Scientist: The surface this nanobody covers is a helical patch of bacterial flagellar FliJ protein, where leucines lie among glutamines, lysines and glutamates.

The target is: MGLFIGIIRKRYLMMQKSTAEWKLQLITQAKLTAQNSANNLIQIGTDYEADSLIAKKLQQRQYKLKLLEEKLDRQKSTLELQIKEYAQEIESCNSMIEANIKSSFSYSIS

The starting binder is: QVQLQESGGGLVQPGGSLRLSCAASGFTIQYDSMSWVRQAPGEGREWVSGIQPLNGGTDYADSVKGRFTIARDNVKNTLYLLMDSLKSDDTAVYYCAKKKSFLLPFRSLDYASWGQGTQVTVSS

The predicted pose of the binder on its target:
């Protein structure tokens, strides 16, 4: 009974961890795309005077990228914590499964 | 808590090779921009090499290009710097660093976390 529950829970936790890791990959790719956009805006901005209409428009786009970074970093932090918690719970399941196997093996040996 | 532990430094002769390691804990290096930065005695910090998350690529300072190779082991959560053809000018404390913001240039020295550093000394 405890062995089956441990295996089923471990499978569930592994699926949840994989989903969180997939979401983290998507967020990371979004950050890389945003980084390329930020680098392009920095290059374009140095070509214009600071008070020009174009420079002010580029400054607004940089601000929007900063807001996106804050949003993505919050999501990334949440996912990293979830992945750590799932990994810890999976190790707890592994310990329970191992203990049940050891008990059965000890009976067989003695 | 984010921790970075550098190792693998030492004394080597000119033309020699070293492999630096940076063991990371508290985050997954696969999903962050990571860099090696060095500081020679009495000088400021100099960006050496960086690696983008996932398959986003690598970059090197002109002074080390062709001699150094940055690599990442996602299973061990460890960053490496393979240093070949070492010169006396490479003598420095080498730091592993985690990038602070994607809005800053990859080569910038604005990092969220730093290791303790490992000493590399190139002398005959």
């Amino acid at each position: 009974m405890g062995l089956f529950i441990g295996i089923i829970r471990k499978r569930y936790l592994m699926m949840q961890k994989s989903t969180a890791e997939w979401k983290l990959q998507l967020i990371t790719q979004a950050k890389l795309t945003a980084q390329n956009s930020a680098n392009n805006l920095i290059q374009i901005g140095t070509d214009y005077e600071a008070d020009s209409l174009i420079a002010k428009k580029l400054q607004q786009r940089q601000y929007k990228l900063k807001l996106l970074e804050e949003k993505l970093d919050r999501q990334k932090s949440t996912l990293e914590l979830q992945i750590k918690e799932y990994a810890q719970e999976i190790e707890s399941c592994n310990s329970m499964i191992e203990a049940n196997i050891k008990s059965s093996f000890s009976y067989s040996i003695s | 808590q984010v921790q970075l532990q550098e190792s693998g430094g030492g004394l080597v002769q000119p033309g020699g090779s070293l492999r630096l390691s940076c063991a990371a804990s508290g985050f997954t290096i696969q999903y962050d921009s990571m860099s090696w930065v060095r500081q020679a005695p009495g000088e400021g910090r100099e960006w050496v090499s960086g690696i983008q998350p996932l398959n986003g690529g690598t970059d090197y300072a002109d002074s080390v290009k062709g001699r150094f190779t940055i690599a990442r082991d996602n299973v061990k959560n460890t960053l490496y710097l393979l240093m070949d053809s070492l010169k006396s000018d490479d003598t420095a404390v080498y730091y592993c660093a985690k990038k602070k913001s994607f809005l800053l240039p990859f080569r910038s020295l604005d990092y969220a976390s730093w290791g303790q550093g490992t000493q590399v000394t190139v002398s005959s």

Colleague: Every structure and outcome here is a computational prediction, with no assay behind it. Numbering runs sequentially along each chain, without an antibody scheme.

In CDR1, the binder's Y31 rests on target L24, Q25 and T28, while D32 pairs with target K76. CDR2 covers target T28, Q29, L32 and Q35, and CDR3 gathers around target E69.

Scientist: Could you tell me whether T to V at position 28 improves the binder's affinity?

Colleague: No, predicted affinity is steady, so the starting design remains the running best. Either CDR1 side chain only grazes target E80, suggesting that the threonine hydroxyl contributes little.

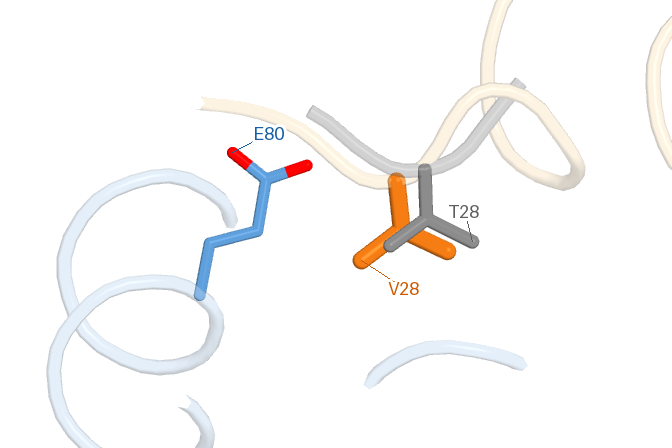
T to V at position 28 beside target E80, with the old side chain gray, the new orange and target residues blue. These views use one predicted model apiece and draw its polar contacts as dashes; only those that persist from model to model count as bonds in the text.

Scientist: Before I order D to R at position 32, does it hurt binding?

Colleague: Yes, predicted binding suffers. The aspartate forms a salt bridge with target K76, despite lying near the like charge of E80. Arginine leaves no reliable pose, but plausibly turns that attraction to K76 into repulsion.

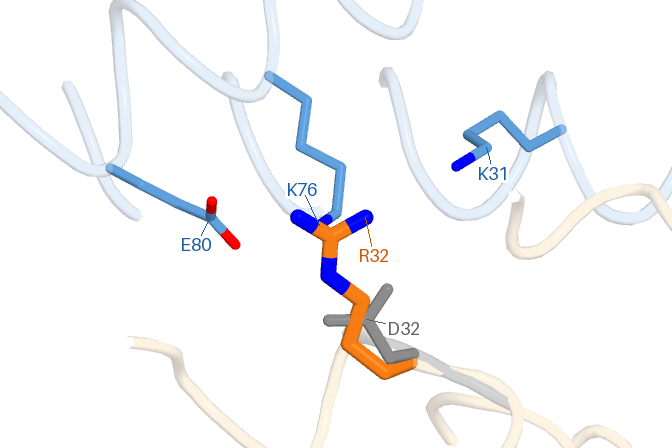
D to R at position 32, overlaid on the earlier pose near target K76 and E80.

Scientist: Is the variant with K to R at position 100 stronger than the running best?

Colleague: No, it's predicted to be equivalent. Both residues keep this CDR3 position positive and merely brush target E69.

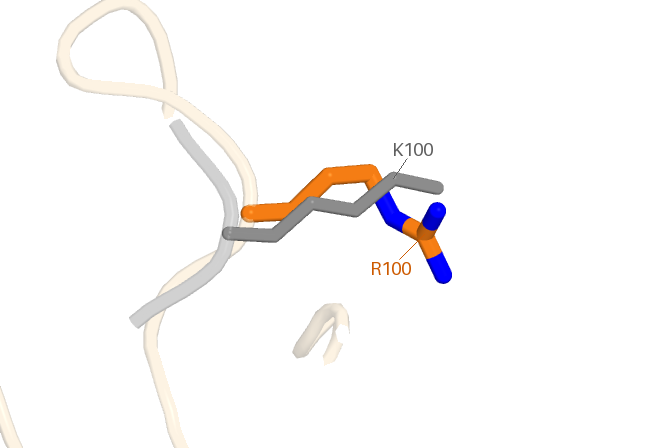
K to R at position 100, with no target residue close enough to draw.

Scientist: True or false: with L to K at position 103, the binder falls behind the running best.

Colleague: True, it's predicted to bind less well. This CDR3 leucine lies against target L65, K66 and E69. The variant's placement is uncertain, but a charge probably fits poorly beside that leucine and lysine.

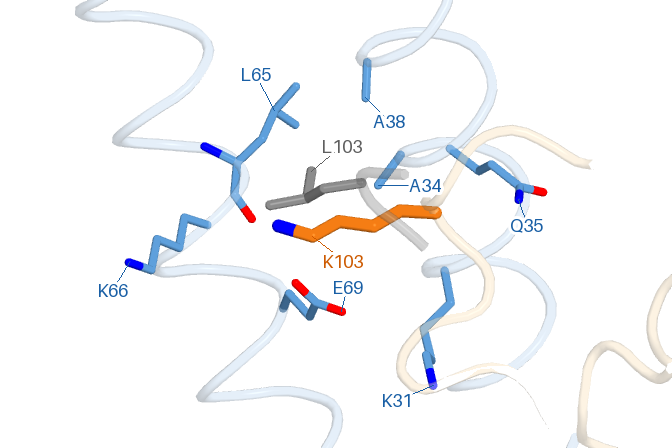
L to K at position 103, overlaid on the earlier pose near target L65, K66 and E69.

Scientist: What would you expect from N to R at position 55?

Colleague: Expect roughly unchanged binding. Neither residue makes a lasting contact with the target from this part of CDR2.

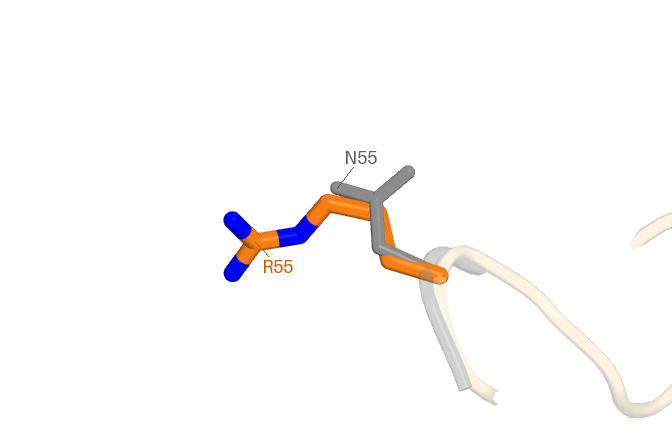
N to R at position 55, with no target residue close enough to draw.

Scientist: Would Y to W at position 31 improve affinity?

Colleague: No, computed affinity drops. Tyrosine fits against target L24, Q25 and T28, whereas tryptophan yields no dependable pose. Its larger ring system may be a poor match for that surface.

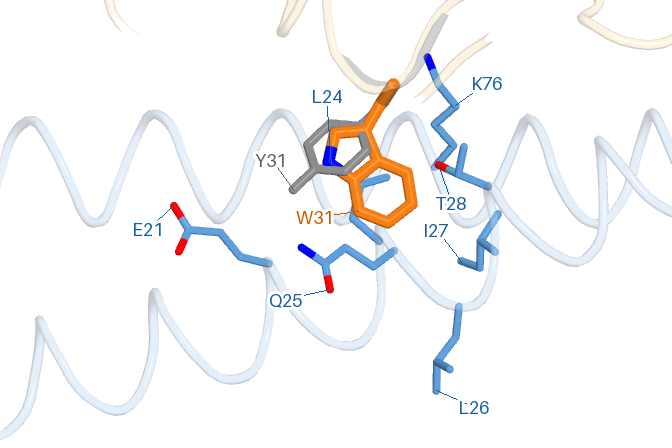
Y to W at position 31, overlaid on the earlier pose near target L24, Q25 and T28.

Scientist: Before F to T at position 102 goes on the order sheet, does it hurt?

Colleague: No, it's essentially neutral in the prediction. In CDR3, phenylalanine packs against target K31, A34, Q35 and E69, with a backbone hydrogen bond to E69. Threonine loses the packing but keeps that bond, adding a backbone bond to Q35 and a side-chain bond to E69, which may compensate.

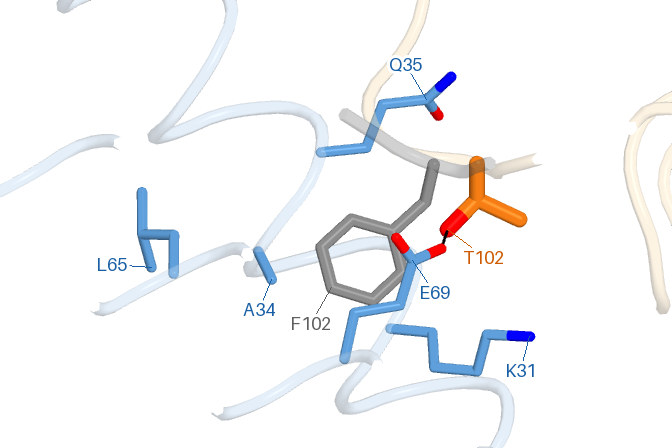
F to T at position 102, with target K31, Q35 and E69.

Scientist: Does F to S at position 102 make a stronger binder than the running best?

Colleague: No, an equivalent one, as modelled. Serine makes the same hydrogen bonds to target Q35 and E69 as threonine, so the ring again seems replaceable. The running best keeps F102.

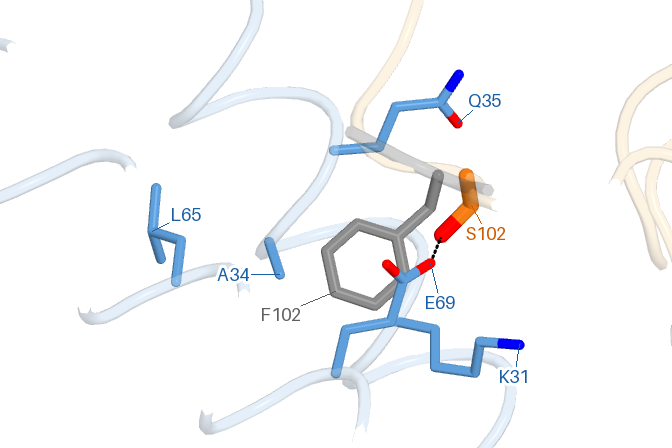
F to S at position 102, with target K31, Q35 and E69.

Scientist: True or false: L to I at position 103 weakens binding.

Colleague: False; it's predicted to bind just as well. Isoleucine retains the contacts with target L65, K66 and E69 and adds A38, without evident benefit. Either hydrophobic shape seems acceptable, and leucine stays.

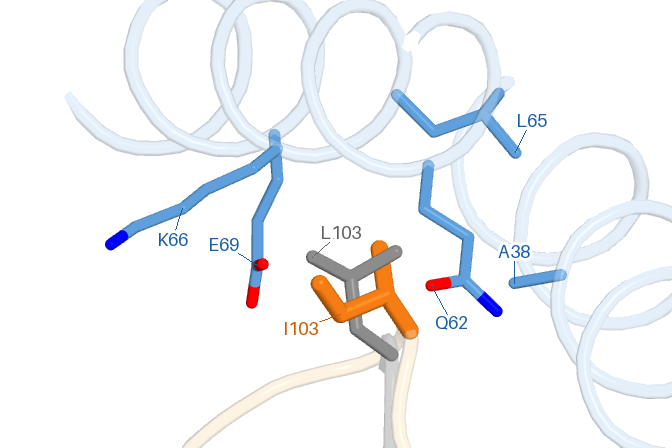
L to I at position 103, with target A38, L65, K66 and E69.

Scientist: What should I expect from P to L at position 53?

Colleague: Expect weaker binding, likely. Proline sits against target T28 and L32, and the leucine variant can't be placed with confidence. The compact ring may help hold CDR2 in shape.

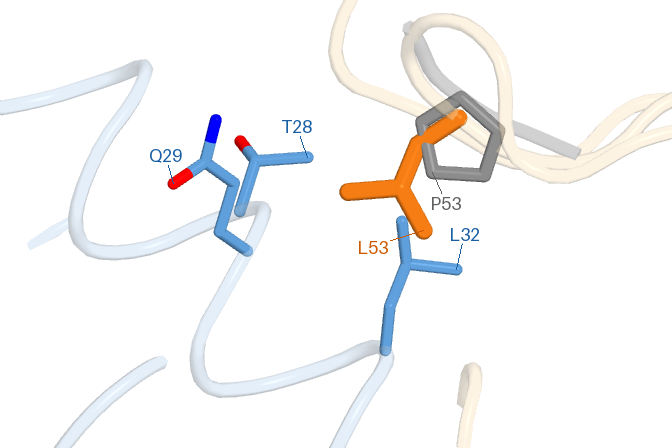
P to L at position 53, overlaid on the earlier pose near target T28, Q29 and L32.

Scientist: Can you tell me whether D to T at position 32 improves affinity?

Colleague: No, predicted affinity drops, and the pose is unresolved. Threonine can't replace the salt bridge to target K76. With both neutral and positive replacements faring worse, the negative charge looks valuable.

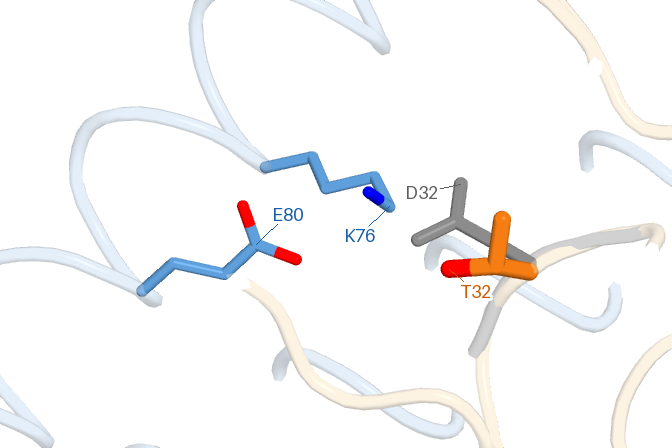
D to T at position 32, overlaid on the earlier pose near target K76 and E80.

Scientist: Before I order F to I at position 102, does binding suffer?

Colleague: No, it's actually predicted to help, and this becomes the running best. Isoleucine keeps the packing against target K31 and Q35, trading A34 and E69 for L32, while its backbone bonds to Q35 as well as E69. Binder Q52 loses its own contact with target L32. Combining hydrophobic packing with both backbone bonds may explain the gain.

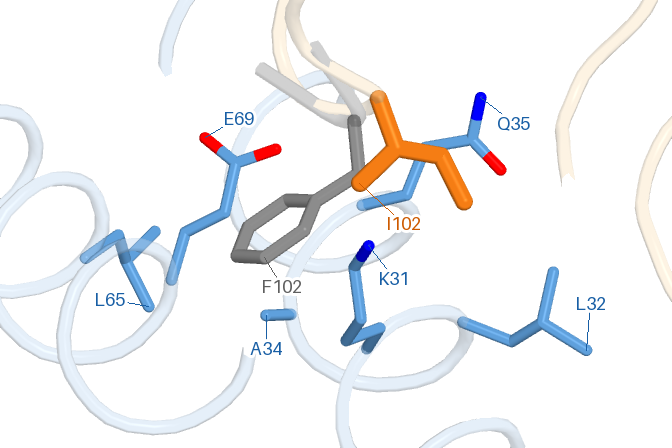
F to I at position 102, with target K31, L32, Q35 and E69.

Scientist: Is the variant with Y to F at position 31 stronger than this running best?

Colleague: No, it's predicted to be far weaker. Tyrosine's fit against target L24, Q25 and T28 gives way to an uncertain pose. Only the hydroxyl is removed, so it seems important, though the contacts don't show why.

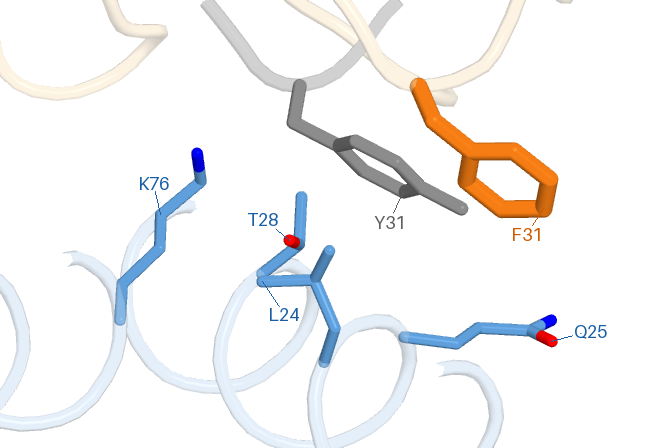
Y to F at position 31, with target L24, Q25, T28 and K76.

Scientist: True or false: with T to I at position 28, the binder no longer binds as well.

Colleague: False; it's predicted to bind better, and the substitution is kept. In the running best, this threonine has no consistent target contact. Isoleucine packs against target E80 and I83 and makes a backbone hydrogen bond to E80, while binder L54 regains contact with target Q29. Its extra reach over valine may matter, though valine appears in an earlier background.

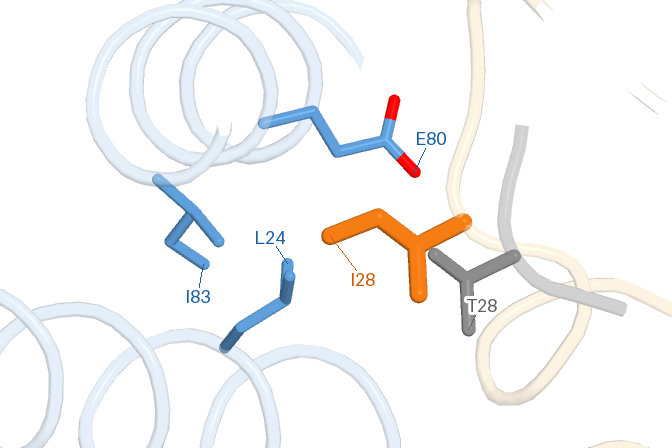
T to I at position 28, with target L24, E80 and I83.

Scientist: What would you expect with S to I at position 33?

Colleague: Expect stronger binding, probably, so this is carried forward too. Serine makes no stable target contact, and isoleucine only skims target Q35. That hardly explains the gain; perhaps it supports the neighbouring loops.

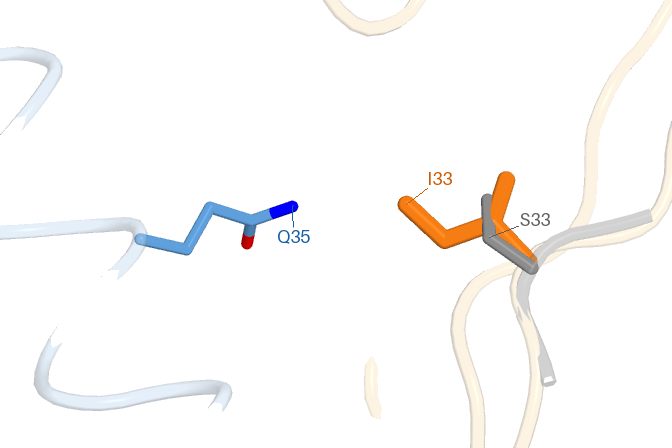
S to I at position 33, with target Q35.

Scientist: Does Y to L at position 31 improve affinity?

Colleague: No, modelled affinity drops. Leucine still meets target L24 and T28 but exchanges Q25 for K76. Binder I28 also loses target I83, and binder L103 loses target A38, suggesting a shift across the interface.

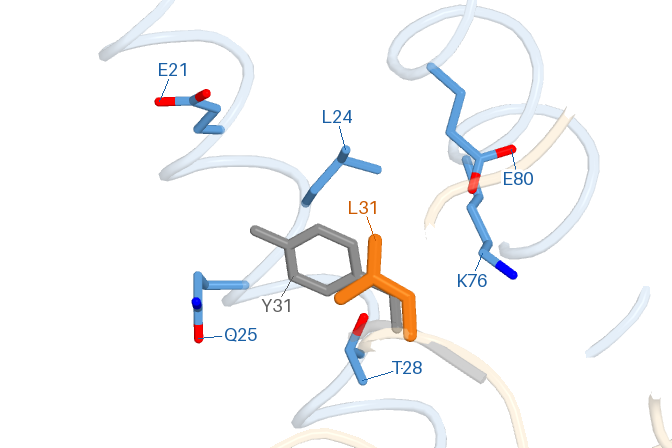
Y to L at position 31, with target L24, Q25, T28 and K76.

Scientist: Before I add Y to Q at position 31 to the order, does it hurt?

Colleague: Yes, predicted binding suffers greatly. Glutamine keeps the packing against target L24 and hydrogen-bonds to target T28 and, through its backbone, K76. Those bonds apparently can't replace tyrosine's broader fit.

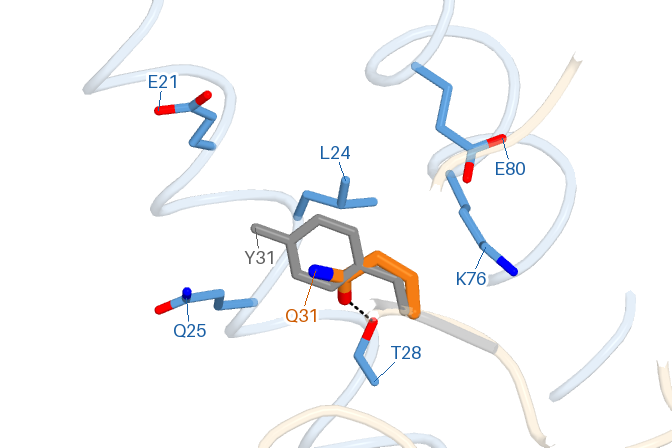
Y to Q at position 31, with target L24, Q25, T28 and K76.

Scientist: Is the variant with I to Y at position 33 stronger than the running best?

Colleague: No, it's predicted to be weaker. The light touch on target Q35 disappears, as does binder Q52's hydrogen bond to that residue. The bulky ring may disturb its neighbours.

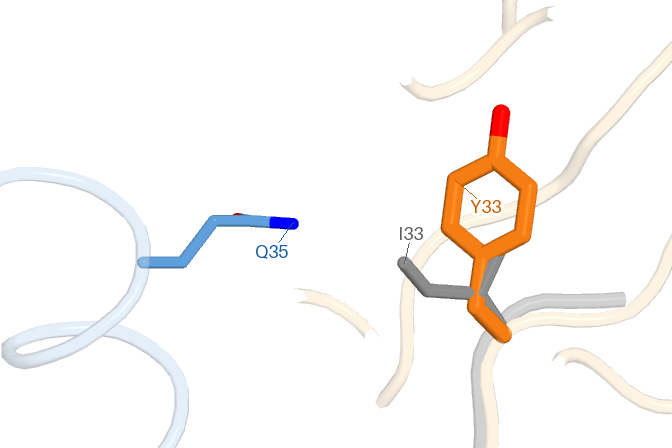
I to Y at position 33, with target Q35.

Scientist: True or false: P to I at position 53 leaves binding weaker than the running best.

Colleague: True, it's computed to bind less well. Isoleucine retains the contacts with target T28 and L32. Binder Y31 gains a hydrogen bond to target Q25, and binder L103 reaches target Q35. However, binder Q52 loses its bond to Q35, and binder I102 loses target L32. Again, proline may be setting the loop's shape.

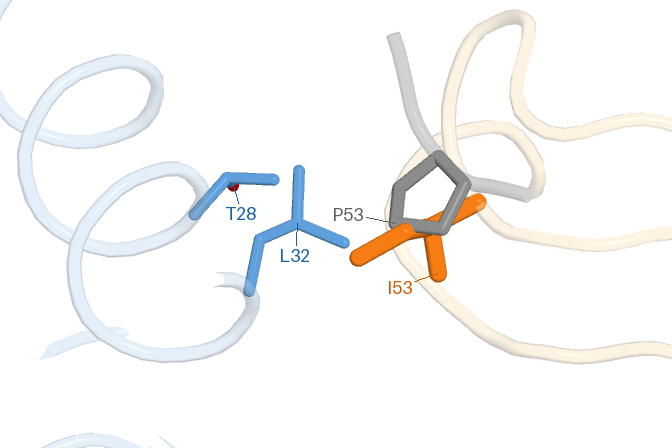
P to I at position 53, with target T28 and L32.

Scientist: Which design is best overall?

Colleague: The one combining F to I at position 102, T to I at position 28 and S to I at position 33. It's predicted to bind far better than the start, with a confidently modelled interface.

Its sequence is: QVQLQESGGGLVQPGGSLRLSCAASGFIIQYDIMSWVRQAPGEGREWVSGIQPLNGGTDYADSVKGRFTIARDNVKNTLYLLMDSLKSDDTAVYYCAKKKSILLPFRSLDYASWGQGTQVTVSS

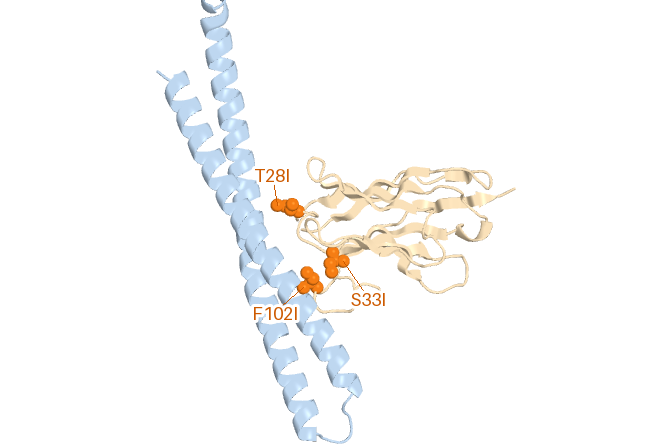
The final complex, with the target pale blue, the binder pale orange and the substituted side chains as orange spheres.

Scientist: So what does this target want from a binder?

Colleague: In CDR1, the predictions favor tyrosine at 31 against target L24, Q25 and T28, aspartate at 32 facing target K76, and isoleucine at 28 reaching target E80 and I83. Isoleucine is also favored at 33, perhaps for indirect support. In CDR2, they favor proline at 53 against target T28 and L32, with binder Q52's bond to target Q35 intact.

In CDR3, where binder S101 bonds to target E69, they favor isoleucine at 102, which combines packing with backbone bonds, and leucine or isoleucine at 103 against target L65 and K66. They argue against replacing the tyrosine at 31, even with another aromatic, removing the negative charge at 32, or putting tyrosine at 33, larger aliphatic residues at 53 or lysine at 103.